User: The target is a Tol-pal system-associated acyl-CoA thioesterase from Gammaproteobacteria. Where does this nanobody sit on it?

Target: MKQGEEFSFPLRVYIEDTDAGGIVYYVNYLKFMERARTEYMRVLGYGKDYIFNNDLMFVVRHVAVEYQAPAQLDDELRATAQISDLRGASMTFSQQVCRGDEVLARGDVRIACVDRNTVKPRRMPRDMVARLSGGE

Starting nanobody: QVQLQESGGGLVQAGGSLRLSCAASGYTEGILAMGWYRQAPGKEREFVAAIFVDGRLRYADSVKGRFTISRDNAKNTVYLQMNSLKPEDTAVYYCAAIDLEGDDISEYWGQGTQVTVSS

Structure prediction before any mutation:
């Protein structure tokens, strides 16, 4: 998966995701987006082992979400992830939660790269930045 | 501009407890993490504990299970509950706020509060 390509992660709404009225509680869209980001990075080779071996930690510093329509129990959804800004120590994802072609929520998520041991911002490894930039 | 004020330090016997407070004022939007570092005489300043904007917590191995960091967002205050204190915990404890805008790192530090653990 290269920068600019939209990654899509399929999911189904379960009862635990909904409120008493049977619609998805608004904070759970953030969980769907987080799963999509996690799986996006995993597909590119940046799963738990890579993150640990390079002393990396990724922290969400800002999330902006626009909710456009509700999801309901048993809906089949897809949560998308696409990098919209990539820097040395940070990146921004543009994300959607969709039911088919209908966008239910849009999000912009800014993420900082942090050293696991010092807990200070650090640059992402060069190979990671190259791959996220489209595979130079 | 962020300003940080620590309180709660002091002298305590080994096995005792202290609670440090760090009140933040000024512009705090965009802060990535707040936390605690400490510096013992003759040593480098070391990481103790942090709470991130997304709610995750991190602890140095040396304090895990004994120290607890928490946050009161309404007061813009971060706390460090220190239990089972040991003489090696003796240090000046600094509150820190760390921000990253693009690739620009900003670090804001309090003046420090002395913690002394007697044997």
């Amino acid at each position: 998966m290269k920068q600019g390509e939209e990654f899509s992660f399929p999911l189904r709404v379960y009862i635990e995701d909904t409120d008493a009225g049977g619609i998805v509680y608004y904070v759970n869209y953030l969980k769907f987006m987080e799963r999509a980001r996690t799986e996006y990075m995993r597909v590119l080779g940046y799963g738990k082992d890579y993150i640990f071996n390079n002393d990396l930690m990724f922290v969400v510093r800002h999330v902006a979400v626009e909710y456009q329509a509700p999801a309901q129990l048993d809906d089949e959804l897809r949560a998308t992830a696409q990098i919209s800004d990539l820097r040395g120590a940070s990146m921004t994802f543009s994300q959607q939660v969709c039911r088919g072609d209908e966008v239910l929520a849009r999000g912009d998520v800014r993420i900082a790269c942090v050293d696991r041991n010092t807990v200070k911002p650090r640059r992402m490894p060069r190979d990671m930045v190259a791959r996220l930039s489209g595979g130079e | 501009q962020v300003q940080l004020q620590e309180s709660g330090g002091g002298l305590v016997q080994a096995g005792g407890s202290l609670r440090l407070s760090c009140a933040a004022s000024g512009y705090t939007e965009g802060i990535l993490a707040m936390g605690w570092y400490r510096q013992a005489p003759g040593k480098e300043r070391e990481f103790v504990a942090a709470i991130f904007v997304d709610g995750r917590l991190r602890y140095a191995d040396s304090v895990k299970g004994r120290f607890t960091i928490s946050r009161d967002n309404a007061k813009n205050t971060v706390y460090l509950q220190m239990n089972s204190l040991k003489p090696e915990d003796t240090a000046v404890y600094y509150c820190a706020a760390i921000d990253l805008e693009g690739d620009d790192i900003s670090e804001y530090w309090g003046q420090g509060t002395q913690v002394t653990v007697s044997s």

Expert: The site spans target strands carrying Met57 to Arg61, Ser90 and Ala112, and loops including Arg87 to Ala89 and Arg116 to Pro121. Every structure and binding effect here is computed, not measured. Numbering is sequential along each chain.

User: Would I31L, in the binder's CDR1, hurt how it sticks?

Expert: Ile31 has no steady target contact. The replacement is actually predicted to help, and this design becomes the running best. Leu31 only grazes target Arg61, so the gain may come from shifts elsewhere, such as binder Ile98 meeting target Val114.

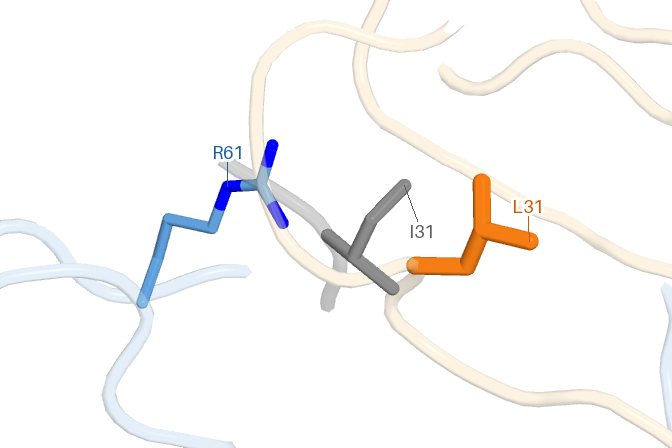
I31L beside target Arg61, with the old side chain gray, the new one orange and target residues blue. Only one of the repeated predictions is pictured each time, with dashes for its possible hydrogen bonds; only those that persist from model to model count as bonds in the text.

User: What happens to binding with F52G, I98V and D103E?

Expert: Phe52 in CDR2 rests on target Met57 and Val114. In CDR3, Ile98 contacts target Val114 and Val119 to Pro121, while Asp103 pairs with target Arg87. Predicted binding falls sharply, and no reliable pose emerges. Lost hydrophobic bulk is a plausible cause, though no replacement is isolated.

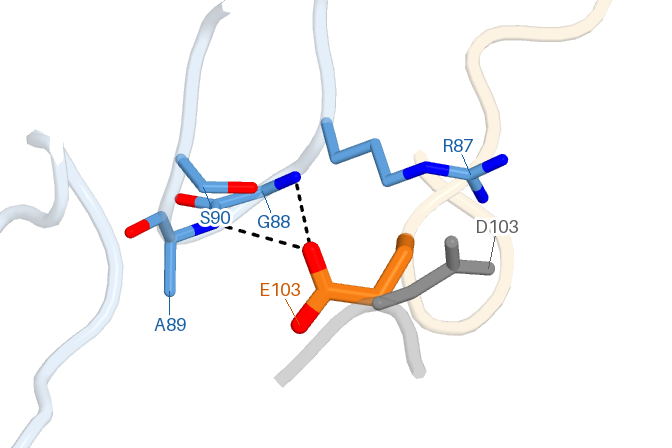
D103E near target Arg87 to Ser90.

User: Does L100Y reduce binding?

Expert: Leu100 in CDR3 nestles among target Arg61, Ser90, Arg110 and Ala112. Tyrosine greatly reduces predicted binding, leaving no dependable pose. The spot may require leucine's particular shape.

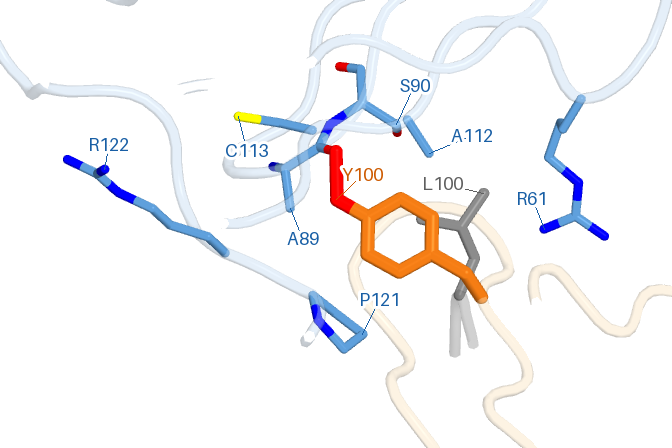
L100Y among target Arg61, Ala89, Ser90, Ala112 and Pro121.

User: Would L31W, D99W and D104Y together hurt?

Expert: Leu31 brushes target Arg61, while Asp99 and Asp104 in CDR3 form salt bridges with target Arg61 and Arg123, respectively. Yes, this is predicted to hurt. Trp31 makes a backbone hydrogen bond to target Arg61, but the other new aromatics find no lasting partner. Losing the charge pairs may be the cost.

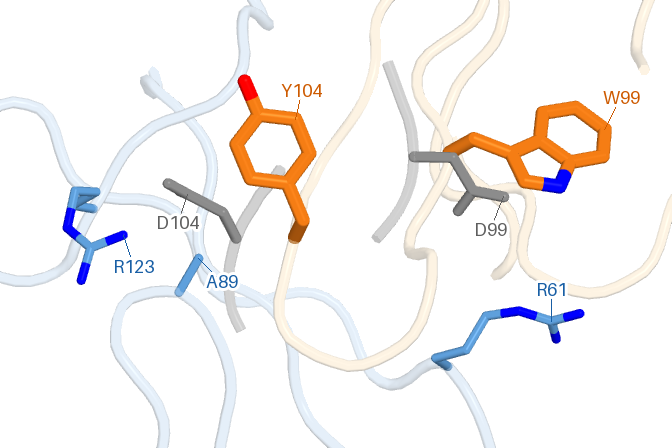
D104Y and D99W with target Arg61, Ala89 and Arg123.

User: What happens in the R56V variant?

Expert: Arg56 in CDR2 lies against target Met57. Binding likely goes down. Valine touches the same methionine, so the contacts don't explain the drop.

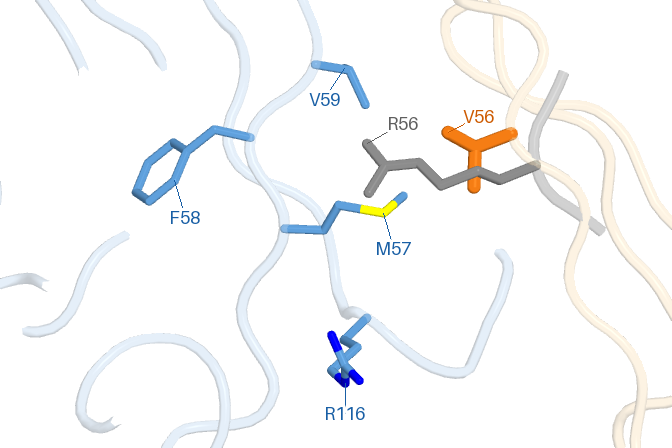
R56V near target Met57, Phe58 and Val59.

User: Does R58Y weaken binding?

Expert: Arg58 in CDR2 hydrogen-bonds to the backbone of target Arg116, bringing like charges close. Predicted binding increases, and R58Y joins the running best. Tyrosine keeps that bond and packs against target Met57, Arg116 and Val119, probably trading repulsion for a snug fit.

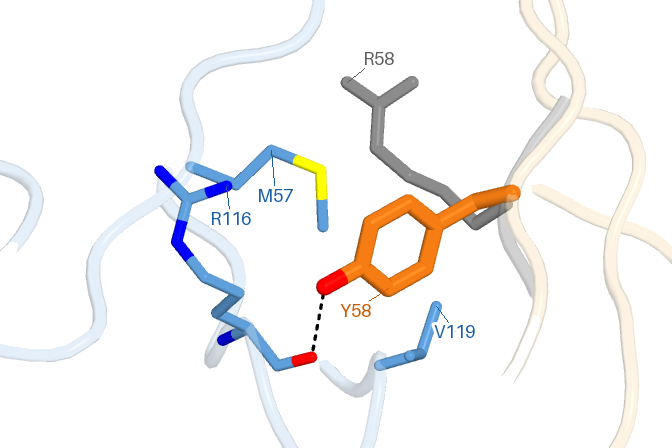
R58Y with target Met57, Arg116 and Val119, the old binder overlaid on the new pose.

User: Would R56S, Y58K and D104E loosen the binder's hold?

Expert: Arg56 now bonds to the backbone of target Phe58, Tyr58 sits as just described, and Asp104 has no steady partner. Yes, the hold is expected to weaken. Ser56 and Glu104 make no stable contact, while Lys58 loses target Met57 and restores positive charge beside target Arg116. Renewed repulsion may contribute.

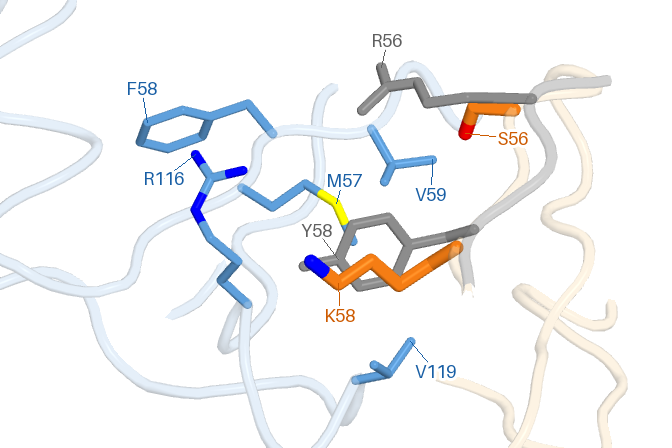
Y58K and R56S near target Met57, Phe58, Arg116 and Val119.

User: What does G30N do to binding?

Expert: Gly30 in CDR1 makes a backbone hydrogen bond to target Arg61. Binding likely drops steeply. Asn30 keeps the bond, but binder Asp99 loses its salt bridge to that arginine. This suggests an indirect disturbance, which could depend on the surrounding residues.

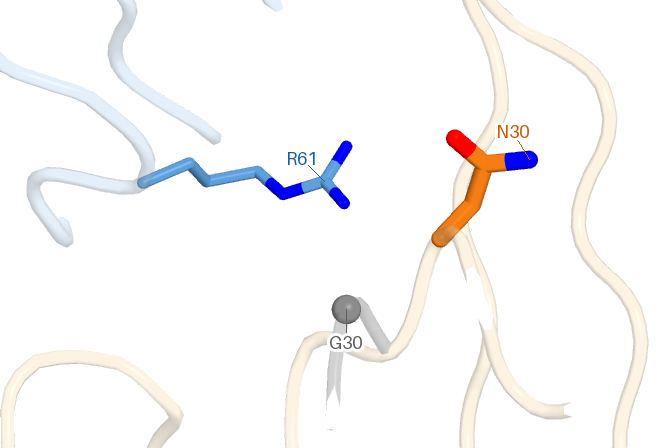
G30N beside target Arg61, the old binder overlaid on the new pose.

User: Does R56F reduce binding?

Expert: Arg56 bonds to the target's Phe58 backbone. Predicted binding holds about level, and the running best stays. Phe56 merely skims target Met57, so that hydrogen bond appears dispensable.

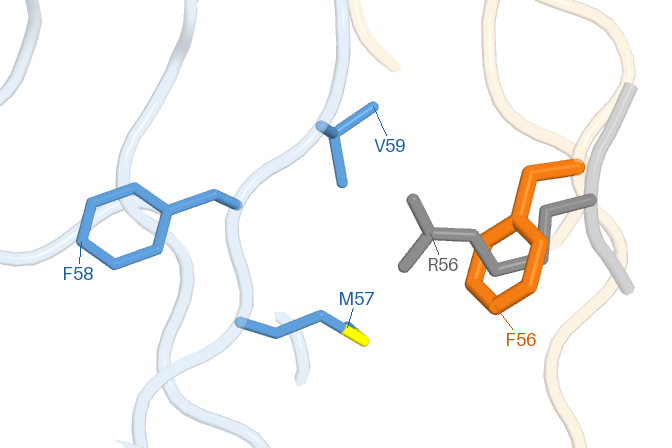
R56F near target Met57, Phe58 and Val59.

User: Would L100M hurt?

Expert: Leu100 now fits against target Ala89, Ala112 and Pro121, with a backbone bond to target Arg61. Yes, it's predicted to hurt badly. Methionine retains all these contacts, so they don't explain the loss. As with tyrosine, shape may matter, with branched leucine fitting better than a flexible chain.

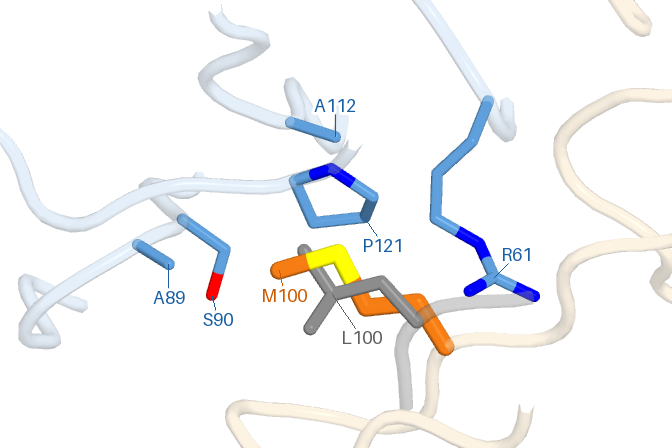
L100M among target Arg61, Ala89, Ala112 and Pro121.

User: What happens with D54I?

Expert: Asp54 in CDR2 lightly touches target Val59 and Val60. Binding likely goes down. Ile54 settles on target Val60, but binder Leu32 loses target Val59 and Arg61, and binder Phe52 loses target Val114. Those losses may outweigh the local gain.

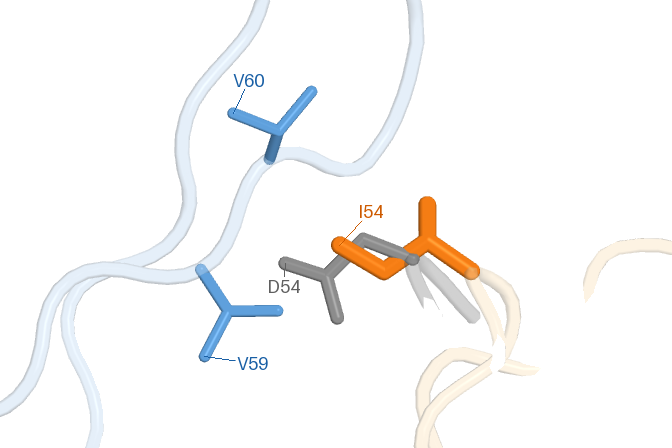
D54I beside target Val59 and Val60.

User: Does combining D54I, Y58H and E101D reduce binding?

Expert: Asp54 grazes target Val59 and Val60, Tyr58 covers target Met57, Arg116 and Val119, and Glu101 in CDR3 pairs with target Arg61. Yes, predicted binding falls greatly. Ile54 meets target Val60 and Arg61, His58 keeps the bond to target Arg116 but loses packing there, and the shorter Asp101 gives up the salt bridge. Either loss could add to the cost of D54I.

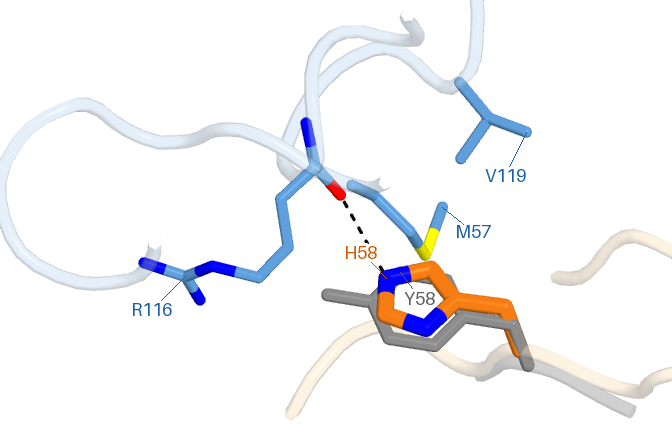
Y58H with target Met57, Arg116 and Val119.

User: Would G30N, D54G and R56S together hurt?

Expert: Gly30 and Arg56 hydrogen-bond to target Arg61 and Phe58, respectively, and Asp54 skims target Val59 and Val60. There is likely no real effect, so the running best stands. Asn30 keeps its backbone bond, while Gly54 and Ser56 have no steady contact. The penalty of G30N alone disappears, perhaps because binder Asp99 keeps its salt bridge and binder Asp103 gains one with target Arg123.

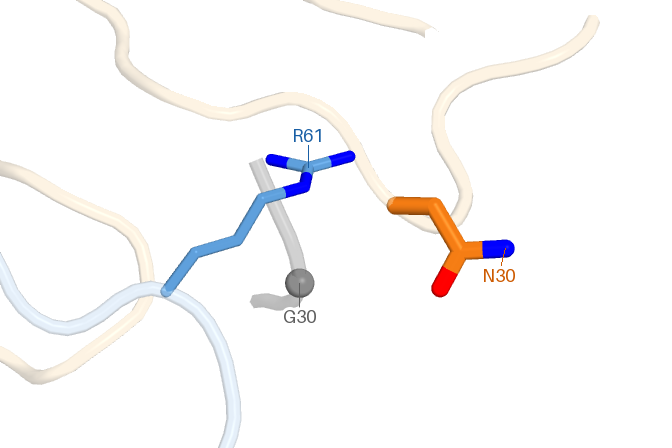
G30N beside target Arg61.

User: How does binding fare with L100V, G102R and D103S?

Expert: Leu100 sits against target Ala89, Ala112 and Pro121, Gly102 makes a backbone bond to target Ser90, and Asp103 bonds to the backbone of target Gly88 and Ala89. Binding likely plunges, with no trustworthy pose. A smaller hydrophobic side chain and more positive charge near target arginines could both be responsible.

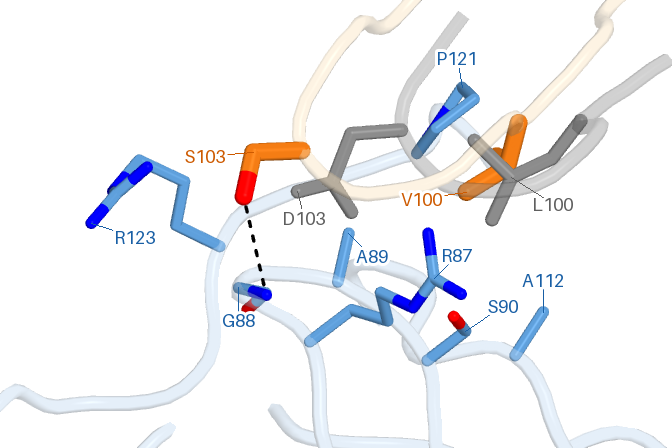
L100V and D103S near target Gly88, Ala89, Ala112 and Pro121.

User: Do A33L, D54T and S106T reduce binding?

Expert: Ala33 in CDR1 and Ser106 in CDR3 lack steady contacts, and Asp54 just reaches target Val59 and Val60. No, predicted binding increases, making this the running best. Leu33 brushes target Val119, Thr54 rests on target Val60, and Thr106 stays unengaged. Threonine may suit that spot by being smaller and more polar than isoleucine, but the credit can't be assigned to any one replacement.

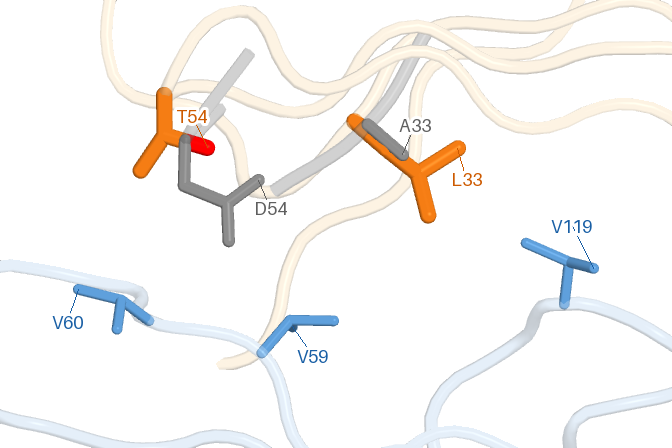
D54T and A33L with target Val59, Val60 and Val119.

User: Which design is best overall?

Expert: That last one, carrying I31L, A33L, D54T, R58Y and S106T. It is predicted to bind far better than the start, with a confidently modelled interface.

Final sequence: QVQLQESGGGLVQAGGSLRLSCAASGYTEGLLLMGWYRQAPGKEREFVAAIFVTGRLYYADSVKGRFTISRDNAKNTVYLQMNSLKPEDTAVYYCAAIDLEGDDITEYWGQGTQVTVSS

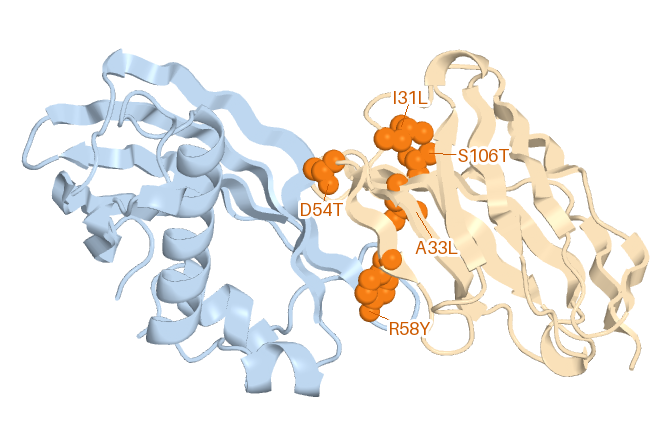
The final complex, with the target pale blue, the binder pale orange and changed side chains as orange spheres.

User: What does this target want from a binder?

Expert: The predictions favor hydrophobic packing bordered by acidic residues. Binder position 100 prefers leucine against target Ala89, Ala112 and Pro121, and position 58 prefers tyrosine by target Met57, Arg116 and Val119. Binder Phe52 and Ile98 add packing, while binder Asp99, Asp103 and Glu107 pair with target Arg61, Arg123 and Lys120, respectively, though none of these is tested alone. Leucine is also favored at binder position 31, as are Leu33, Thr54 and Thr106 as a group.

The predictions disfavor positive charge beside target Arg116, tyrosine or methionine at binder position 100, and combinations that strip CDR3 of its acids. They also go against G30N, D54I or R56V made alone.